Improving a Minibinder Against 4-Hydroxybenzoyl-CoA Thioesterase, Step by Step

The target is a 4-hydroxybenzoyl-CoA thioesterase from Betaproteobacteria, and the binder is an 87-residue minibinder.

Target sequence: MPSVNESAPGTFSFPVRVYYEDTDTAGVVYYAGYLRFLERGRTEWLRALGVGQFRLAQEAGIVFAVRSLNIEYLKPARLDDVLTVLTELTLPGRAQVTLKQRIERDGETLVEASVRIACLNTKTMKPAALPAALRNKMGAS

Starting binder sequence: DDDDYRMRLQGEFEPIGDNTLRITIRITYADGDQPVYTVTFEFPNPYAALRDPEEVLRAIAREIGAEYFNEEQWRAVRDMFRGFFRV

Co-folded model of the target and the binder:
């Protein structure tokens, strides 16, 4: 059986079903709903790399922050759609990374996004280097 | 219609020195430029302000007026900031 994560090399996939809470009265997903789907995709991407964000803050003193976001809404998703959130590292870095994301329905792209993420020290809230173990798992070594 | 649905939302948060945060918010529809809004705020610690996106959102709303974006656009801007620590 194929796994849910079998996609192009370097691309992580995560399935999302659209529920009533995601939609307006016409059953169309709010613009903000896609942002939440993208965030879930990033969270699960990190989890697949072995990174729980709560533990990272508690044990290493590191949090991630979105430094920039570019999102283009191309076509609407609707109630009961099953979507695939795709996440790919496009630019590694010492204290920042850039991700490309998209949301698809049956191979059709509904949303495209680019996200730049900064690594911050939880106490000072200033830029900090990515933990080396995580950077190695991303393939930045 | 695809043109009626298409929108681009861009947000960038740039700390400048020790006491300034530059925020750029751009919302663009299919065929043209819409008002692009860039604001600069002074915070005692600009990175710490990013931990409380509601304070940043209130500052943006005071500066530009709440009606510059419709409700759905404001919700998207709010969720972008709220996701700041939930990468």
């Amino acid at each position: 059986m194929p796994s849910v994560n079998e996609s192009a090399p370097g691309t992580f996939s995560f399935p999302v079903r659209v529920y009533y809470e995601d939609t307006d009265t016409a059953g169309v997903v709010y613009y903000a709903g896609y942002l939440r789907f993208l965030e879930r995709g990033r969270t699960e991407w990190l989890r697949a790399l072995g990174v729980g964000q709560f533990r990272l803050a508690q044990e290493a003193g590191i949090v991630f922050a979105v430094r920039s976001l570019n999102i283009e809404y191309l076509k609407p998703a609707r109630l009961d759609d099953v979507l695939t959130v795709l996440t790919e590292l496009t630019l590694p870095g010492r204290a920042q990374v850039t991700l490309k994301q998209r949301i698809e329905r049956d191979g059709e792209t509904l949303v495209e996004a680019s996200v730049r993420i900064a690594c911050l020290n939880t106490k000072t809230m200033k830029p900090a280097a990515l933990p080396a173990a995580l950077r190695n798992k991303m393939g930045a070594s | 219609d695809d043109d009626d649905y298409r929108m681009r939302l861009q947000g960038e948060f740039e700390p400048i020195g020790d006491n300034t945060l530059r925020i750029t918010i751009r919302i663009t529809y299919a065929d043209g430029d819409q008002p692009v809004y860039t604001v600069t705020f002074e915070f005692p610690n600009p990175y710490a302000a990013l931990r409380d996106p509601e304070e940043v959102l209130r500052a943006i709303a005071r500066e530009i007026g709440a009606e510059y974006f419709n409700e759905e656009q404001w919700r998207a801007v709010r969720d972008m900031f709220r996701g700041f620590f939930r990468v």

The site on the target combines a helix (around Tyr31 to Arg42), a strand (Val63 to Tyr73) and nearby loops (Leu74 to Pro76 and Thr122 to Lys126). The binder lays its first strand, residues 7 to 15, along the target's strand, so that backbone hydrogen bonds pair the two. Its first helix faces the target's Met125 region, and its third helix faces the target's helix. Every structure and every outcome below was computed, not measured in a laboratory. At each step, mutations are made in the reference, the best design so far, and the result is compared with it.

Step 1. The mutations are Arg6→Gln/Leu9→Phe/Ala48→Pro/Val87→Ile. In the reference, Arg6 forms a salt bridge with the target's Glu72 and packs on its Leu74. Leu9 pairs with and packs on the target's Ile71, Ala48 has no steady contact, and Val87 packs on the target's Arg42, Leu46, Phe64 and Ile117. The new design is expected to be a weaker binder, and the reference stays. The binder shifts on the target: Phe9 now pairs with the target's Tyr73, Ile87 makes only slight contact with Glu39 and Phe64, and Gln6 and Pro48 have no steady contact. One likely factor is that neutral Gln6 cannot replace the salt bridge to Glu72.

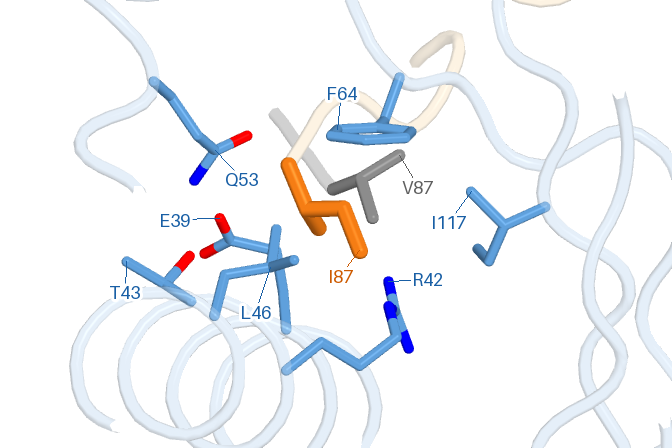
Val87→Ile, with the target's Glu39, Arg42, Thr43, Leu46, Gln53, Phe64 and Ile117; the old side chain is gray, the new one orange and the target's residues blue. Throughout, dashed lines are the polar contacts of just the one model drawn; only those that persist from model to model count as bonds in the text.

Step 2. The mutations are Gln10→Tyr/Tyr47→Phe. Gln10, on the first strand, packs on the target's Asn70; Tyr47, on the first helix, packs on the target's Met125 and Lys126. The predicted affinity is essentially unchanged, and the reference is kept. Tyr10 still packs on Asn70, while Phe47 packs on the target's Thr124 and Met125. Elsewhere, Tyr5 loses its backbone hydrogen bond to the target's Tyr31. Phe47 probably keeps its place because it retains an aromatic ring.

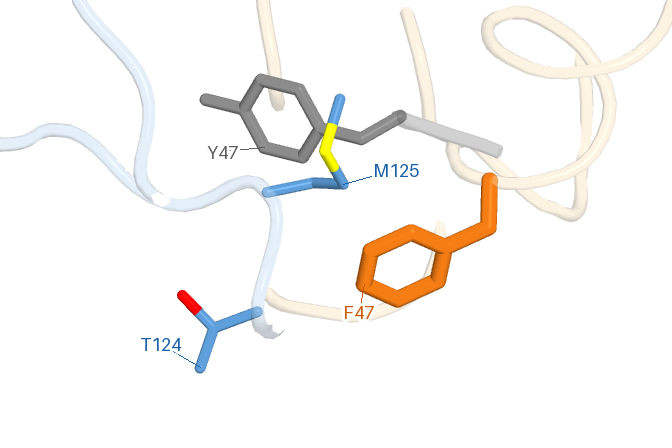
Tyr47→Phe, with the target's Thr124 and Met125.

Step 3. The mutations are Met7→Arg/Gly11→Ala/Val87→Phe. Met7 packs on the target's Tyr31 and Tyr73 and pairs with Tyr73; Gly11 pairs with the target's Leu69; Val87 has the contacts described in step 1. This combination ranks higher, so all three mutations are carried forward. Arg7 keeps Met7's contacts and adds a hydrogen bond to the target's Tyr31. Ala11 keeps its pairing. Phe87 packs on the target's Gln53, Phe64 and Ile117, and its backbone bonds to Thr43. A plausible contribution comes from Arg7, whose polar side chain can make a hydrogen bond that Met cannot, but the three mutations were not separated.

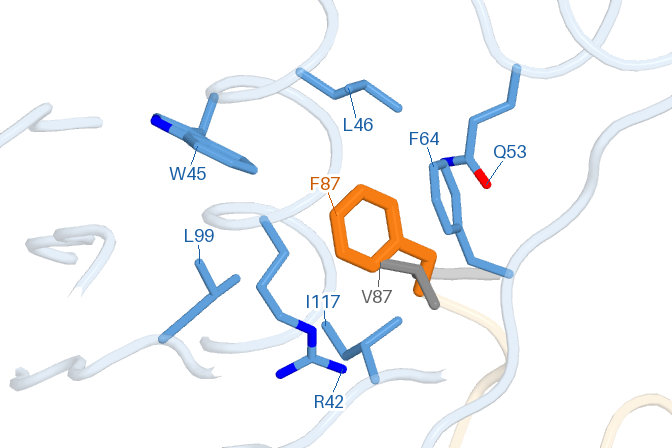
Val87→Phe, with the target's Arg42, Trp45, Leu46, Gln53, Phe64, Leu99 and Ile117.

Step 4. The mutations are Arg7→Phe/Gln10→Asn. Arg7 hydrogen-bonds to the target's Tyr31, packs on Tyr31 and Tyr73, and pairs with Tyr73; Gln10 packs on the target's Asn70. The change is predicted to destabilize the complex, and it is not kept. Phe7 preserves the packing and pairing but not the hydrogen bond to Tyr31, presumably because its side chain is nonpolar. Asn10 gains a hydrogen bond to Asn70, which does not rescue the design.

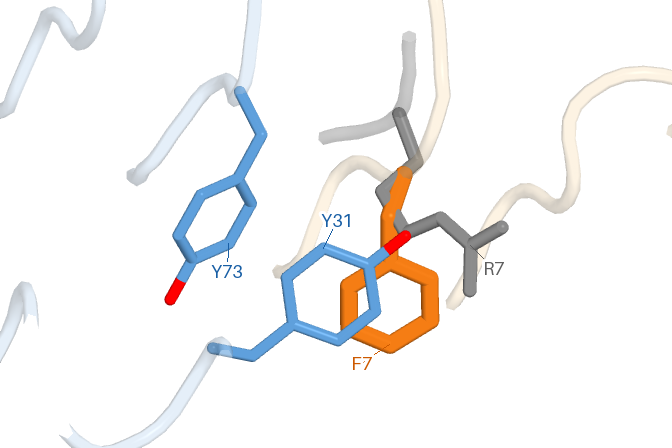
Arg7→Phe, with the target's Tyr31 and Tyr73.

Step 5. The mutations are Arg6→Asp/Tyr47→Ile/Ala48→Arg/Gly83→Val. Arg6 bridges to the target's Glu72 and packs on Leu74. Tyr47 hydrogen-bonds to the target's Arg67 and packs on Leu120 and Pro127, Ala48 packs on Met125, and Gly83, on the third helix, lies only lightly against Leu35. The result is a large predicted loss, and the reference stands. The binder shifts, and Asp6, Ile47 and Arg48 are all left without steady target contacts; only Val83 gains, packing on Leu35. Placing acidic Asp6 near the target's acidic Glu72 is likely unfavorable, though any of the four mutations could contribute.

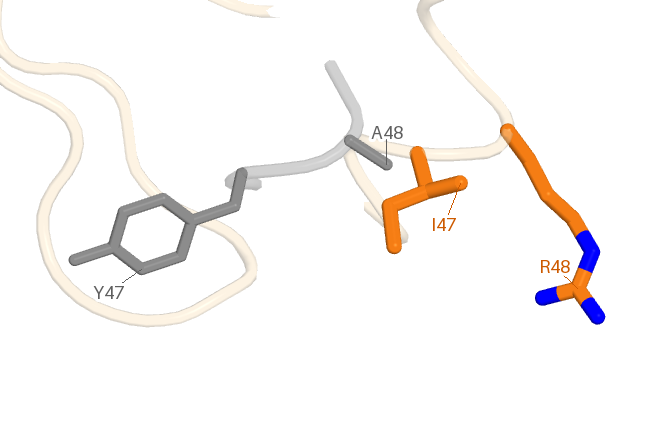
Tyr47→Ile/Ala48→Arg, shown without target residues, as none lies close enough to be drawn.

Step 6. The mutations are Arg7→Val/Phe85→Asn/Phe87→Leu. Arg7 has the contacts described in step 4, Phe85 makes slight contact with the target's Val66, and Phe87 packs on the target's Gln53, Phe64 and Ile117. The mutant is expected to reduce affinity and is dropped. Val7 still pairs with Tyr73 and packs on Tyr31, but loses the hydrogen bond and the packing on Tyr73. Asn85 only grazes Phe64. Leu87 actually reaches more of the target, including Arg42, Trp45 and Leu46. The loss may therefore lie more with Val7, which is smaller than Arg and nonpolar, though this remains unproven.

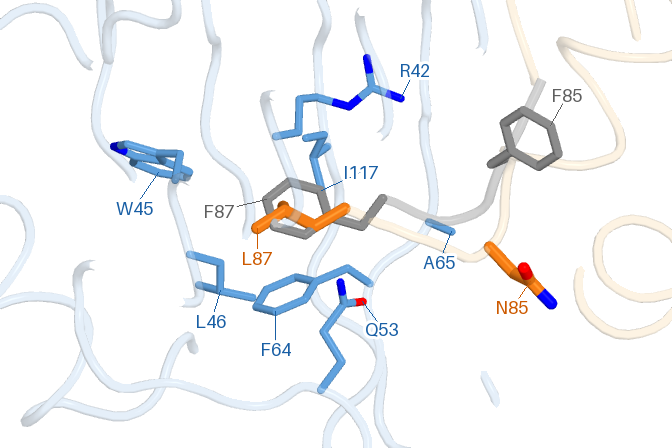
Phe87→Leu/Phe85→Asn, with the target's Arg42, Trp45, Leu46, Gln53, Phe64, Ala65 and Ile117.

Step 7. The mutations are Tyr47→Arg/Ala76→Leu. Tyr47 hydrogen-bonds to the target's Arg67 and packs on Leu120 and Pro127; Ala76, on the third helix, has no steady target contact. The pair is predicted to stabilize the complex, and both mutations join the reference. Arg47 packs on the target's Met125, and Leu76 packs on its Tyr31. Leu76 probably helps because it is a larger hydrophobic side chain than Ala, but its effect is not isolated from that of Arg47.

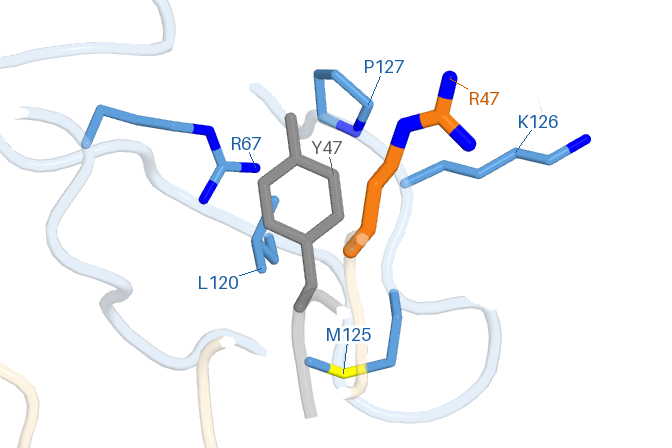
Tyr47→Arg, with the target's Arg67, Leu120, Met125, Lys126 and Pro127.

Step 8. The mutations are Arg8→Tyr/Gln10→Met/Glu12→Ile, all on the first strand. Arg8 packs on the target's Glu72 and forms a salt bridge with it, Gln10 packs on Asn70, and Glu12 packs on Ser68 and bridges to Arg116. The triple mutant ranks lower, leaving the reference as it was. Tyr8 and Met10 still pack on Glu72 and Asn70, but Ile12 touches Arg67 and Ser68 only slightly. The likely cost is charge: neither Tyr8 nor Ile12 can form the salt bridge its predecessor made.

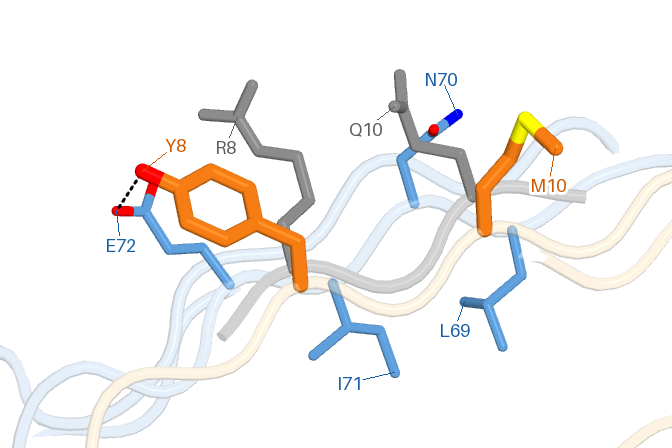
Arg8→Tyr/Gln10→Met, with the target's Leu69, Asn70, Ile71 and Glu72.

Step 9. The mutations are Pro46→Ala/Leu50→Tyr/Asp79→Ala/Gly83→Ser. Pro46 has no steady contact, Leu50 packs on the target's Arg67, Asp79 packs on Ala32, and Gly83 lightly touches Leu35 and Arg42. A predicted gain follows, and all four mutations are adopted. Tyr50 packs on the target's Ala65, Leu120 and Met125 and hydrogen-bonds to Arg67. Ala79 still packs on Ala32, Ser83 makes only slight contacts, and Ala46 makes none. The salt bridge from Arg6 to Glu72 disappears, although Arg8 keeps its own. Tyr50 is the clearest candidate for the gain, since it is larger than Leu and has a polar hydroxyl, but the mutations came together.

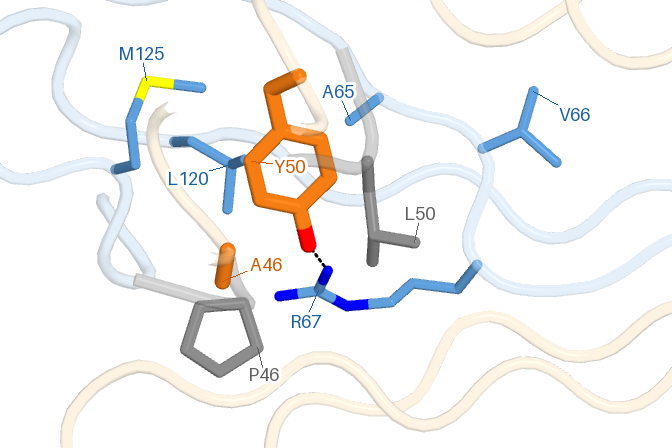
Leu50→Tyr/Pro46→Ala, with the target's Ala65, Val66, Arg67, Leu120 and Met125.

Step 10. The mutations are Tyr5→Gln/Arg8→Leu/Leu76→Met. Tyr5 packs on the target's Tyr31, Tyr73, Leu74, Lys75 and Pro76, hydrogen-bonds to Tyr34, and makes a backbone hydrogen bond to Tyr31. Arg8 bridges to Glu72, and Leu76 packs on Tyr31 and Leu35. The triple mutant is expected to be a much weaker binder, so none of it is kept. Gln5 retains only slight contact with Tyr31 and Tyr73, Leu8 packs on Glu72 without a salt bridge, and Met76 loses Leu35. The lost aromatic ring at position 5 is a probable factor, alongside the lost charge at position 8.

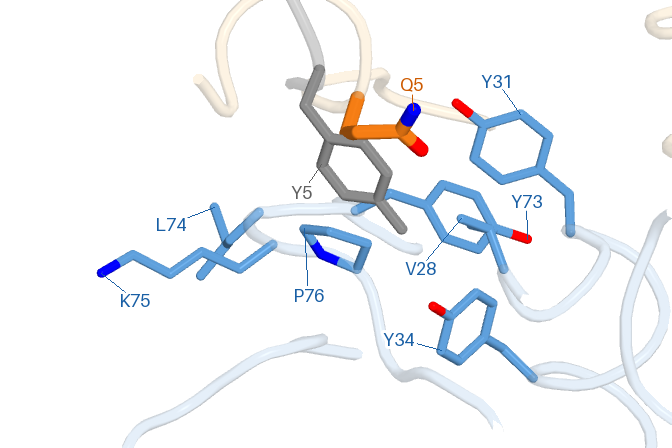
Tyr5→Gln, with the target's Val28, Tyr31, Tyr34, Tyr73, Leu74, Lys75 and Pro76.

Step 11. The mutations are Phe13→Tyr/Tyr50→Phe/Phe87→Tyr. Phe13 pairs with the target's Arg67 and packs on Val66 and Arg67, Tyr50 has the contacts gained in step 9, and Phe87 packs on Phe64 and Ile117. Predicted affinity falls, and the reference remains. Tyr13 keeps its pairing but loses Val66. Phe50 loses Ala65 and the hydrogen bond to Arg67, as expected without a hydroxyl. Tyr87 has no steady contact left. The separate costs cannot be told apart.

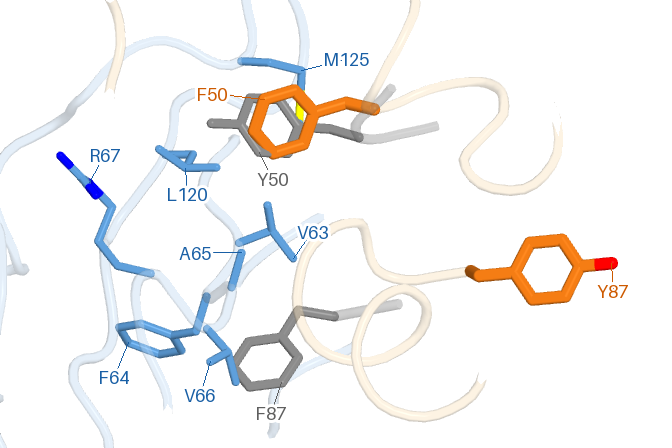
Tyr50→Phe/Phe87→Tyr, with the target's Val63, Phe64, Ala65, Val66, Arg67, Leu120 and Met125.

Step 12. The mutations are Tyr5→Phe/Arg51→Gly/Phe87→Val. Tyr5 has the contacts described in step 10, the side chain of Arg51 hydrogen-bonds to the backbone of the target's Thr122, and Phe87 packs on Phe64 and Ile117. This version ranks below the reference and is set aside. Phe5 keeps the packing and the backbone hydrogen bond but loses the hydrogen bond to Tyr34. Gly51 has no steady contact, while Val87 packs on Arg42, Phe64, Ala65 and Ile117. The lost hydrogen bonds at positions 5 and 51 offer a likely explanation, since Phe lacks a hydroxyl and Gly lacks a side chain.

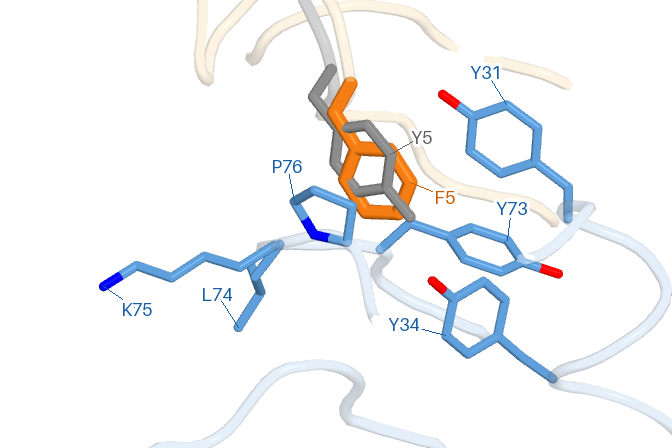
Tyr5→Phe, with the target's Tyr31, Tyr34, Tyr73, Leu74, Lys75 and Pro76.

Step 13. The mutations are Asp3→Ala/Thr24→Arg. Neither Asp3, in the leading loop, nor Thr24, on the second strand, has a steady target contact. The new design is predicted to bind about as well as the reference, which is retained. Ala3 and Arg24 also make no steady contact, which fits the lack of change. Elsewhere, Glu14 gains a salt bridge with the target's Arg116, without visible benefit.

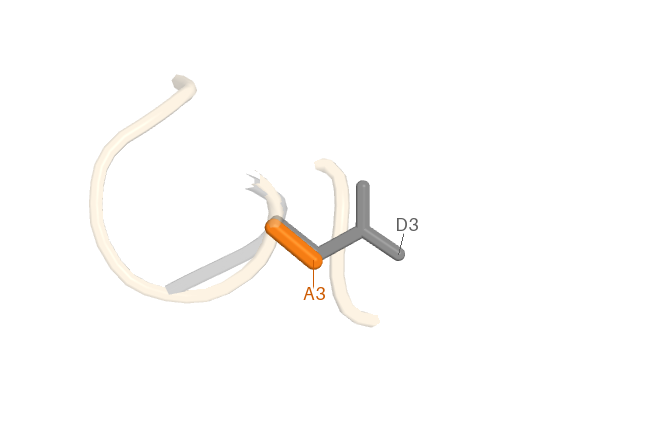
Asp3→Ala, shown without target residues, as none lies close enough to be drawn.

Step 14. The mutations are Tyr5→Phe/Arg6→Lys/Tyr50→Gln/Leu76→Ala. Tyr5 and Tyr50 have the contacts already described, Arg6 packs on the target's Leu74, and Leu76 packs on Tyr31 and Leu35. The combination is predicted to destabilize the complex strongly, and the reference is unchanged. The binder shifts. Phe5 keeps its packing and Lys6 still packs on Leu74, but Gln50 holds only Ala65, and Ala76 holds nothing. Losing bulk at positions 50 and 76 probably matters, though the shift blurs each mutation's share.

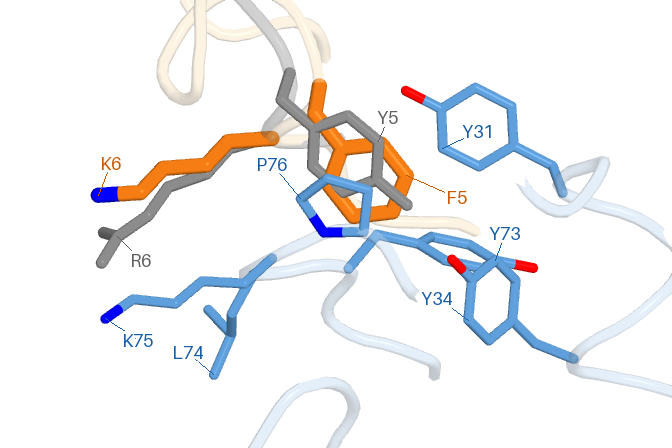
Tyr5→Phe/Arg6→Lys, with the target's Tyr31, Tyr34, Tyr73, Leu74, Lys75 and Pro76.

Step 15. The mutations are Gln10→Arg/Phe13→Leu/Ser83→Asn. Gln10 lightly touches the target's Leu69 and Asn70, Phe13 pairs with Arg67 and packs on Val66 and Arg67, and Ser83 lightly touches Leu35 and Glu39. The outcome is a predicted loss, and nothing is adopted. Arg10 packs on Asn70, and Asn83 gains a hydrogen bond to Arg42 plus pairing and packing with Val66. Leu13, however, no longer packs on Val66, perhaps because it is smaller than Phe. Arg47 also loses Met125, and Tyr50 loses Ala65. New contacts at one position evidently do not guarantee a better prediction.

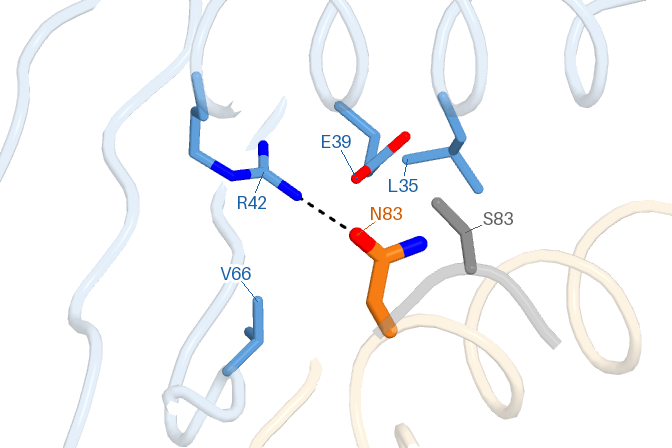
Ser83→Asn, with the target's Leu35, Glu39, Arg42 and Val66.

Step 16. The mutations are Arg7→Gln/Ala79→His. Arg7 hydrogen-bonds to the target's Tyr31, packs on Tyr31 and Tyr73, and pairs with Tyr73; Ala79 packs on Ala32. The double mutant ranks much lower, and the reference is kept. Gln7 retains the packing and pairing but not the hydrogen bond. The bulkier His79 packs on Leu35 and Arg36 instead of Ala32. Losing the positive charge at position 7 may contribute, but these contacts do not fully explain so large a drop.

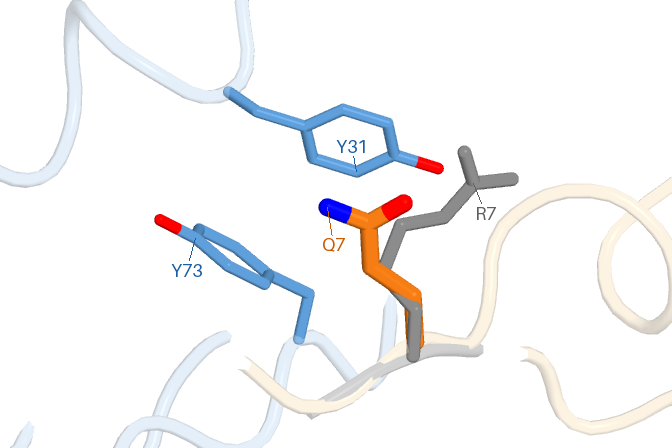
Arg7→Gln, with the target's Tyr31 and Tyr73.

The best design overall is the one adopted in step 9, which ranks far above the starting design.

Final binder sequence: DDDDYRRRLQAEFEPIGDNTLRITIRITYADGDQPVYTVTFEFPNARAAYRDPEEVLRAIAREIGAEYFNEEQWRLVRAMFRSFFRF

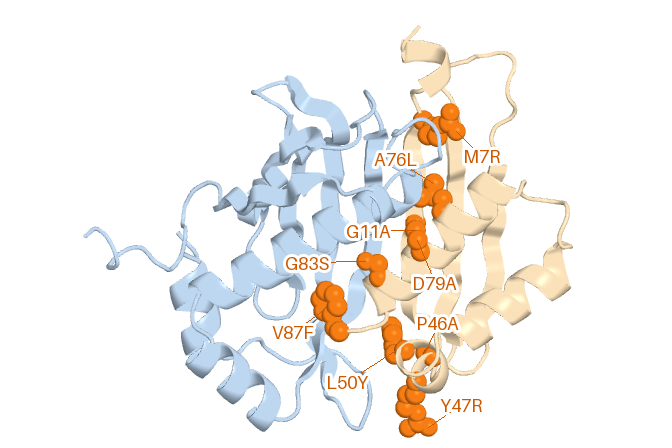
The whole final complex, with the target in pale blue, the binder in pale orange, and the side chains that differ from the start as orange spheres.

What does this target want from a binder? The predictions favor a first strand that pairs with the target's strand, with well-chosen side chains at its edges. At position 5 they favor Tyr, which combines broad aromatic packing with a hydrogen bond to the target's Tyr34; Phe keeps only the packing, and Gln keeps little of either. At position 7 they favor Arg. Met, Phe, Val and Gln all preserve the strand pairing, but none makes Arg's hydrogen bond to Tyr31, and each belongs to a lower-ranked design.

Near the target's acidic Glu72, a positive charge is the safer choice, above all Arg at position 8. Arg6 also looks worth keeping, even though its salt bridge is absent from the final design: all three steps in which the binder shifted included a mutation there, always alongside others. Phe13 suits the surface formed by Val66 and Arg67 better than Tyr or Leu appears to.

On the first helix, Tyr50 needs both its ring and its hydroxyl to keep its full set of contacts with Ala65, Arg67, Leu120 and Met125. Arg51 contributes a hydrogen bond to the backbone of Thr122. On the third helix, the predictions favor a hydrophobic Leu at position 76, against Tyr31 and Leu35, and a small Ala at position 79, beside Ala32. Phe is the favored residue at position 87, although Leu and Val also make good contacts there, so the evidence is weaker.

Things to avoid are an acidic residue facing Glu72, small or flexible replacements at contact positions, and the assumption that one new contact will offset losses elsewhere. Because most mutations were tested in groups, these preferences are best treated as hypotheses, to be checked one mutation at a time.